# Side chains at a minibinder interface

The target is the phospholipid transport system transporter-binding protein from Pseudidiomarina.

Target sequence: MSECKWQRHENEIKLQGELSRVTVPALWQQRQQWLQGTDTVTLNFAGVEKVDSAGVAMLIAAQRELLDAHRALKITHATAQLRAMVQVSGVESILELNDSMRK

Starting minibinder sequence: SVKAMWLRVKDFLIEAYNIFAELRVAFAPYITGKDKKELNKLFKQYEKAFDKAEKAGLAGDKKKLLKELKNLKKIRRKFVKIFKKAKDRAGNN

In silico complex, binder last:
């Protein structure tokens, strides 16, 4: 069964599982809970196993909602799949991914 | 093979198209009327270049496939310029 769980501590949200067409609708419906606050929201992808274009669309929509409120979206531990999708589409300057060094 | 190369990149090109469609929706209030007209043109140009790339890839025509992949890259760069301006406007509001 596909799902995407989230756990929030302060302004960091740790995602686990799949961020895709199957899981995005439920996660998006809960966004008032994981986007709450007045500061930058950090989405940590360390536990994410799969991302598709619906997942990227959700990230774009979340960024737009935060920008409207003068807040930013930060992405950490971006997976190789997420990085590849952003690179192929050429949208690095729009959906900026933070460098996740393993060292 | 040329066909194998096309099949590997096809899904990424479809996903990029979908990302640009979602960007148009998400940033619509910050896209100028001039850029909205340009986006309509760019989506049509992307569709045409994608169709040519698919025909070339399935036909094994490497030269034509590479030409259209370069064309698709240029079109993606034009999309990005428009959406970056829209994002900057949203951040400055």
């Amino acid at each position: 069964m596909s799902e995407c769980k989230w756990q929030r501590h302060e302004n960091e949200i740790k995602l686990q599982g799949e961020l895709s067409r199957v899981t995005v609708p439920a996660l998006w419906q809960q966004r008032q809970q994981w986007l709450q606050g007045t500061d930058t929201v950090t989405l940590n992808f360390a536990g994410v196993e799969k991302v598709d274009s619906a997942g990227v669309a959700m990230l774009i929509a979340a960024q737009r909602e935060l920008l409207d409120a003068h807040r930013a979206l930060k992405i950490t531990h971006a997976t190789a799949q997420l990085r590849a999708m952003v690179q192929v589409s050429g949208v690095e300057s729009i959906l900026e991914l933070n460098d996740s060094m393993r060292k | 093979s040329v066909k194998a190369m096309w099949l590997r990149v096809k899904d990424f090109l479809i996903e990029a198209y979908n990302i640009f469609a979602e960007l148009r929706v998400a940033f619509a209030p910050y896209i100028t009327g001039k850029d909205k007209k340009e986006l309509n043109k760019l989506f049509k140009q992307y569709e045409k270049a994608f169709d040519k790339a698919e025909k070339a890839g399935l036909a094994g025509d490497k030269k034509k496939l590479l030409k259209e992949l370069k064309n698709l890259k240029k079109i993606r760069r034009k999309f990005v310029k428009i959406f970056k301006k829209a994002k900057d406007r949203a951040g400055n509001n």

All structures and binding effects described here are computed, not measured.

## Helix 3 beside target S93

Consider the first step, K84→M in the binder. Relative to the starting design, predicted affinity is lowered. K84 rests against target S93, but the methionine cannot be placed reliably, so the contacts leave the loss unexplained. The start remains the incumbent, the design on which the next step is made and against which it is judged.

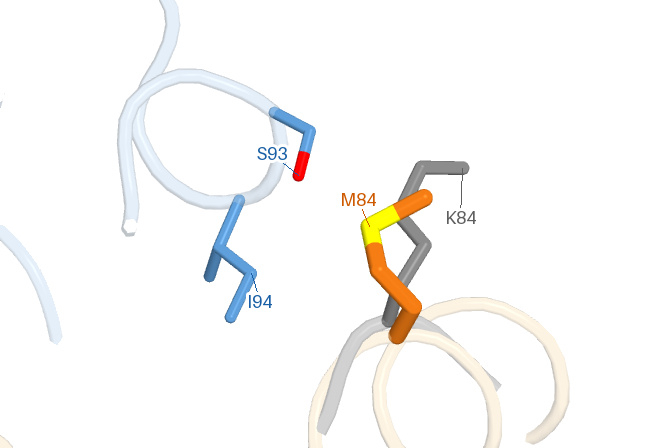
Binder K84→M near target S93 and I94, with the old side chain gray, the new one orange and target residues blue. The close-ups each come from a single predicted structure, whose polar contacts are dashed; some don't hold up in repeat predictions, and the text doesn't count them.

## Helix 1 facing target Q63 and S89

Predicted affinity for the F27→Y variant goes up. On binder helix 1, F27 lies against target I60, R64 and L67. Tyrosine keeps the R64 and L67 contacts and trades I60 for a hydrogen bond to target Q63. The likely benefit is a hydroxyl that finds a polar partner while the ring continues to pack. This variant becomes the incumbent.

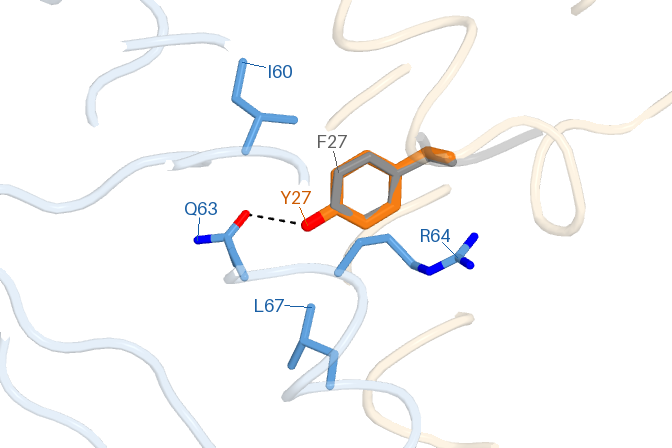
Binder F27→Y with target I60, Q63, R64 and L67.

For A16→S together with A90→P, the model expects binding to fall. On helix 1, serine keeps alanine's contact with target S89 and adds a hydrogen bond to it. On helix 3, proline gives up alanine's contact with target L67. Binder A26 also loses its backbone hydrogen bond to target R64, and binder K84 leaves target I94. Proline may distort its helix, but this step cannot separate the substitutions. Neither is kept.

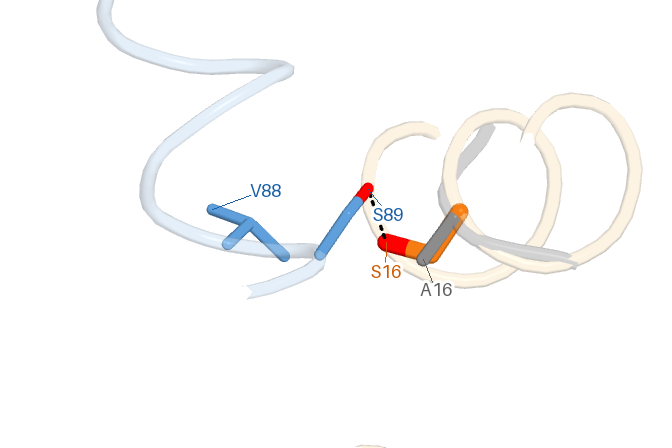
Binder A16→S with target V88 and S89.

Set against the incumbent, A16→N is predicted to be worse. Asparagine also touches and hydrogen-bonds to target S89, but its neighbors suffer: binder I19 loses target V91, and binder F20 loses target S89. The new bond apparently fails to repay the lost packing, and the substitution is dropped.

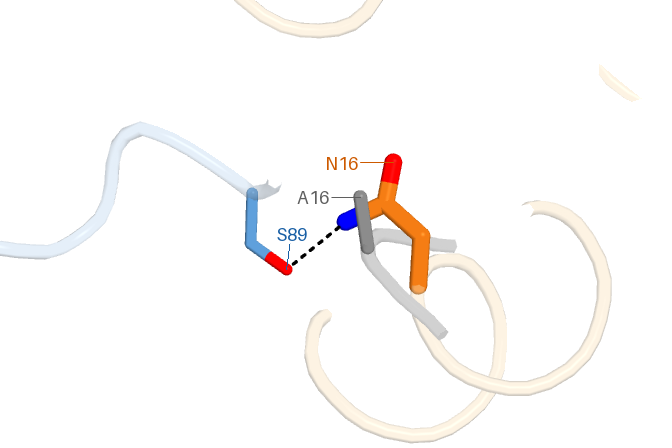
Binder A16→N with target S89.

A16→L, compared with the incumbent, produces much looser modelled binding. Leucine still meets target S89, and binder I19 gains target S53, but the same I19 and F20 contacts disappear as with asparagine. Since a polar and a nonpolar replacement cause similar losses, size is the probable problem. A16 stays.

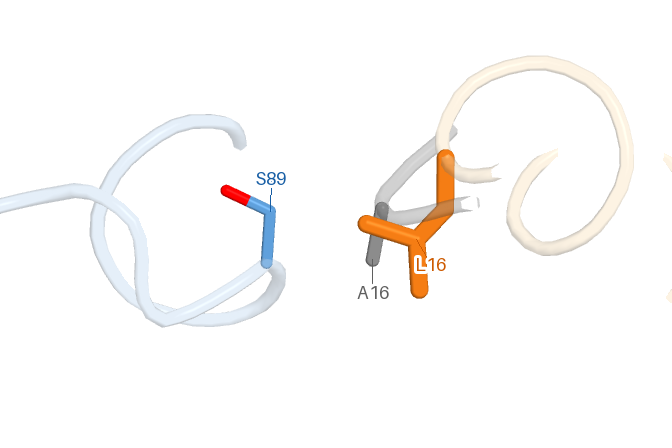
Binder A16→L with target S89.

## Helices 1 and 3 around target V88 and I94

Consider F12→P with K87→R. Relative to the incumbent, predicted affinity is lowered. On helix 1, F12 covers target A84 and V88, whereas proline reaches only V88. On helix 3, arginine does what lysine does, lying against target I94 and hydrogen-bonding to its backbone. Suspicion falls on the lost aromatic ring and proline's poor fit in helices, although neither substitution is tested alone. Both are dropped.

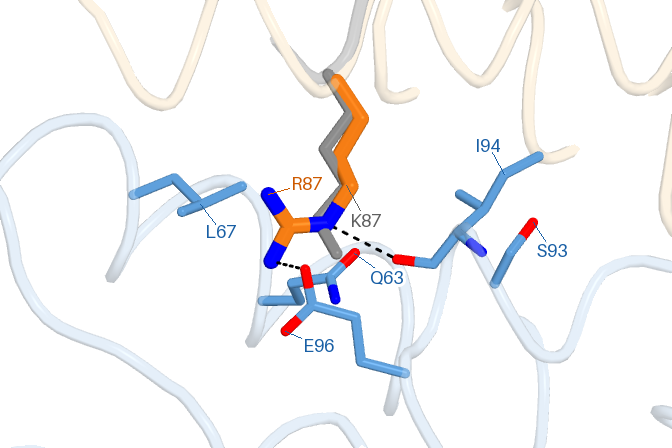
Binder K87→R with target Q63, L67, S93, I94 and E96.

Predicted affinity for the variant with Y27→W and R76→K goes down sharply. Tryptophan contacts target I60 and R64 but lacks tyrosine's hydrogen bond to Q63 and its contact with L67. On helix 3, lysine preserves arginine's hydrogen bond to the backbone of target V88 but no longer rests on target S89. Elsewhere, binder I19 gains target S53 and binder K84 loses target I94. Either substitution could account for the drop, and the incumbent stands.

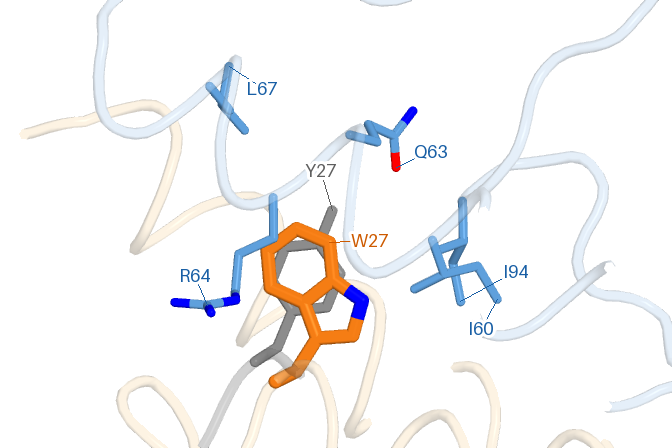
Binder Y27→W with target I60, Q63, R64, L67 and I94.

For R76→V alone, the model expects binding to fall steeply. Valine keeps the contact with target S89, but its short hydrocarbon side chain cannot donate a hydrogen bond to the backbone of target V88. This suggests that a long donor matters here, though valine's weak helix preference may contribute. R76 is retained.

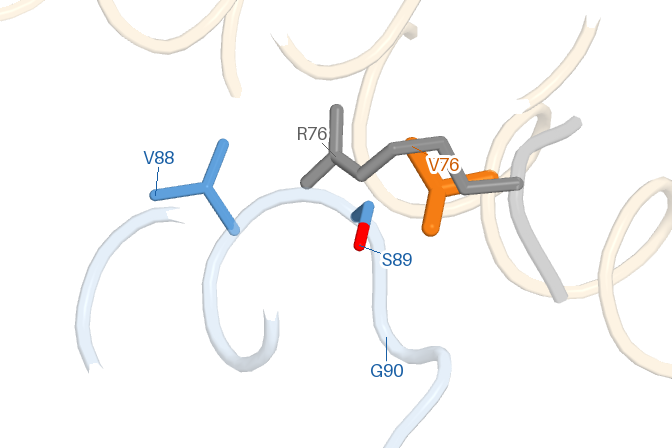
Binder R76→V with target V88, S89 and G90.

## Helix 1 along target S53 to R64

Against the incumbent, E15→D comes out better in predicted binding. Glutamate touches and hydrogen-bonds to target S53, while aspartate keeps only the contact. Binder K84 also loses target I94. The shorter acid may sit more comfortably, but the contacts do not explain the gain. The new incumbent carries D15 and Y27.

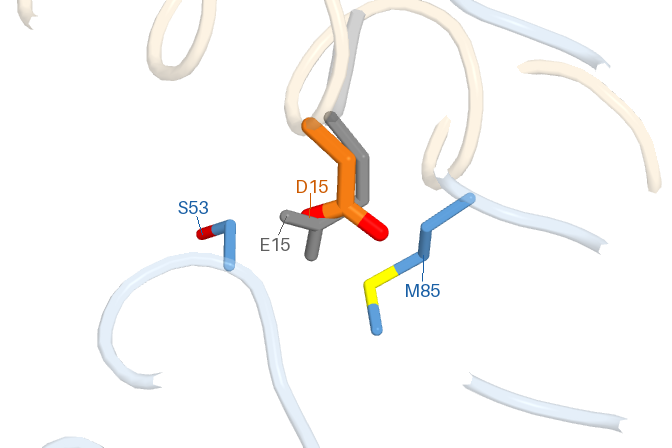
Binder E15→D with target S53 and M85.

E22→M, compared with this incumbent, produces roughly equivalent predicted binding. Glutamate lies against target A57 and I60, methionine against A57 alone, and binder K84 regains target I94. The negative charge at this position seems dispensable, yet a long hydrophobic side chain brings no clear advantage. The incumbent is unchanged.

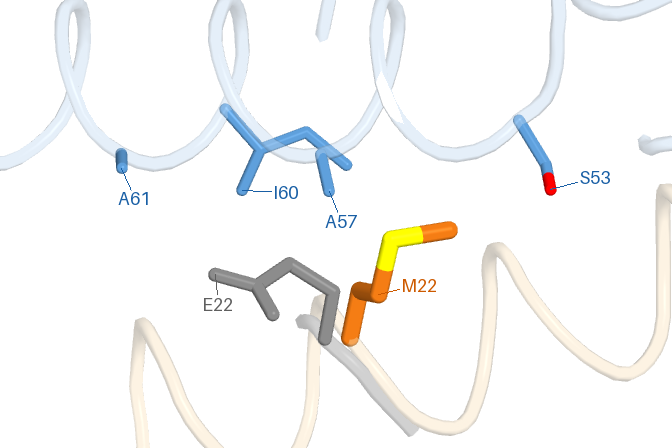
Binder E22→M with target S53, A57, I60 and A61.

Consider A26→R. Relative to the incumbent, computed affinity is lowered. Alanine touches target R64 and hydrogen-bonds to it through the binder backbone. Arginine keeps these interactions and extends to target I60 and A61. The added contact may be outweighed by crowding, or by placing a positive charge beside target R64. The substitution is not kept.

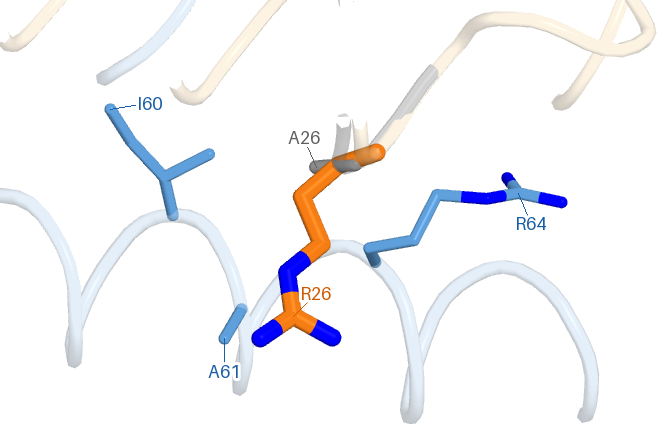
Binder A26→R with target I60, A61 and R64.

## The surface around target I60 and I94

Predicted affinity for the variant with L23→S and F83→Y goes down by a wide margin. On helix 1, L23 spans target I60 and I94, while serine only grazes I60. On helix 3, tyrosine settles against target I94, which F83 hardly reaches. Binder Y27 gains target I60 and L67, and binder Y30 gains a hydrogen bond to target D68, but binder E22 and A26 lose their packing against target I60 and R64, respectively. Removing leucine from a hydrophobic patch is a plausible cause, though the pairing leaves it unproven. Neither substitution goes forward.

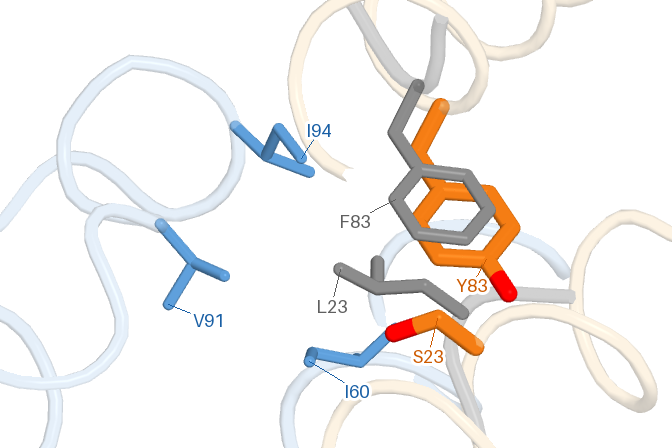
Binder L23→S and F83→Y with target I60, V91 and I94.

For K87→Y, the model expects binding to fall greatly. Tyrosine still lies against target I94 but loses lysine's hydrogen bond to that residue's backbone, and binder R76 loses contact with target S89. As at binder position 76, packing alone seems a poor replacement for a flexible, positively charged donor. K87 stays.

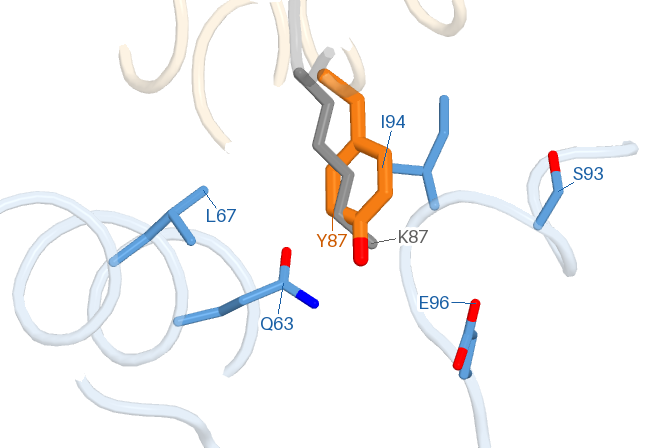
Binder K87→Y with target Q63, L67, S93, I94 and E96.

## Helix 1 opposite target S53, A57 and R64

Set against the incumbent, A26→W with R76→A is predicted to be far worse. Tryptophan keeps the backbone hydrogen bond to target R64, but its packing shifts from R64 to target A61. A76 scarcely reaches target V88 and S89, and arginine's hydrogen bond is gone. Binder I19 also loses target V91, and binder E22 loses target I60. Given the valine result, losing R76 could suffice to explain this, so tryptophan's own effect is uncertain. Both substitutions are dropped.

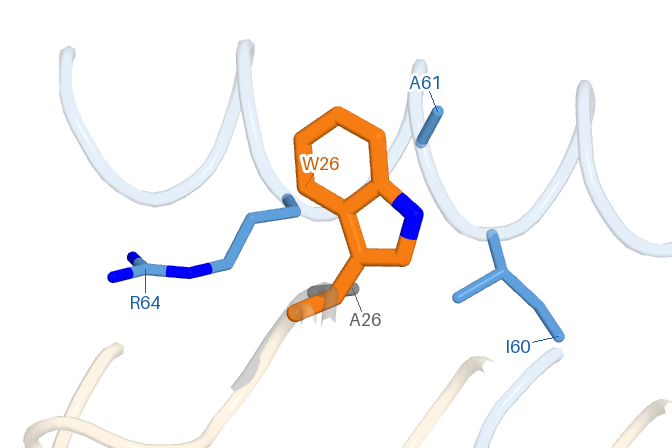
Binder A26→W with target I60, A61 and R64.

N18→H, compared with the incumbent, produces about the same modelled binding. Asparagine and histidine each merely brush target S53, which probably explains why the exchange matters so little. The incumbent keeps N18.

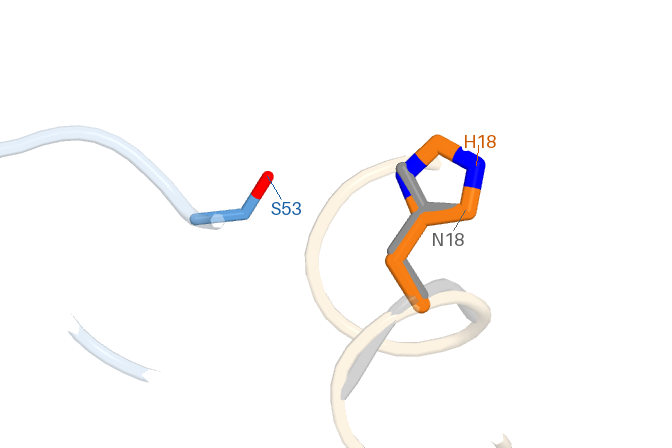
Binder N18→H with target S53.

Consider E22→A with A26→S. Relative to the incumbent, predicted affinity is greatly raised. A22 keeps target A57 and releases target I60. S26 now rests on I60 instead of target R64, while preserving the backbone hydrogen bond to R64. Binder N18 gains a hydrogen bond to target S53 and binder Y27 gains target I60 and L67, although binder L23 loses target I94. Small side chains may let helix 1 seat better along the target, but neither substitution can be credited alone. Both are carried forward.

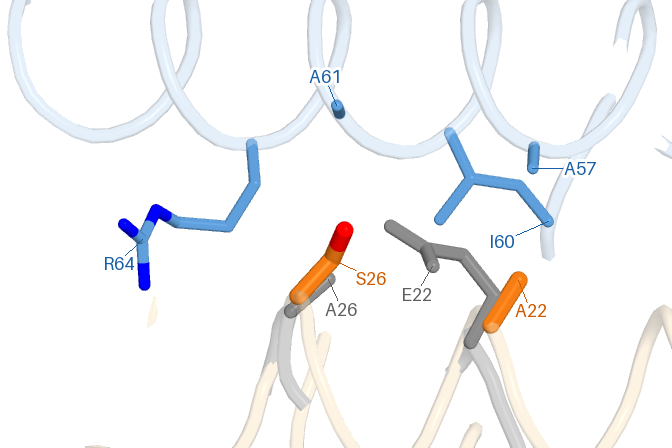
Binder E22→A and A26→S with target A57, I60, A61 and R64.

## The whole interface

The best design in the series combines E15→D, E22→A, A26→S and F27→Y. Its predicted binding is far better than that of the start, and its interface is modelled with confidence.

Final sequence: SVKAMWLRVKDFLIDAYNIFAALRVSYAPYITGKDKKELNKLFKQYEKAFDKAEKAGLAGDKKKLLKELKNLKKIRRKFVKIFKKAKDRAGNN

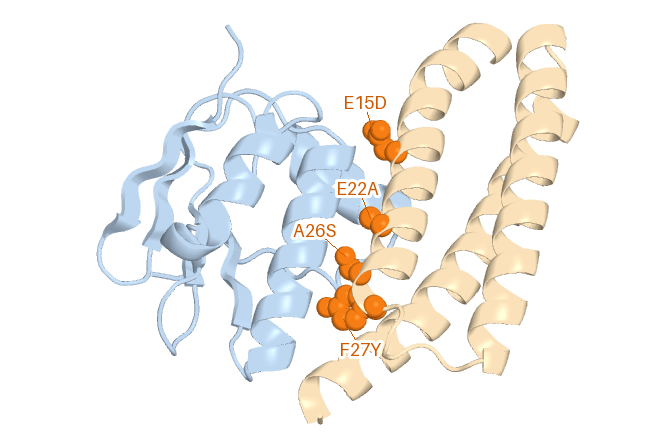
The final complex, with the target pale blue, the binder pale orange and side chains that differ from the start as orange spheres.

The predictions favor a binder whose helix 1 presents a largely hydrophobic face: F12 on target A84 and V88, I19 among target V56, M85, S89 and V91, F20 on target S89, and L23 on target I60. At binder position 27 they favor tyrosine, which combines ring packing with a hydrogen bond to target Q63. Just beyond it, binder Y30 meets target R64 and hydrogen-bonds to target D68.

Between these larger residues, the predictions favor short side chains: aspartate at binder position 15, alanine at 16, and the pairing of alanine at 22 with serine at 26. On helix 3 they favor long, positively charged donors, with R76 reaching the backbone of target V88 and K87 that of target I94.

The predictions argue against extra bulk at binder position 16, arginine at 26, methionine at 84, and side chains at 76 or 87 that give up the bonds to the target backbone. Helix prolines, serine at 23 and tryptophan at 26 or 27 also look unfavorable, though that evidence comes only from paired substitutions. On this target, an added contact is best judged together with what the neighboring residues lose.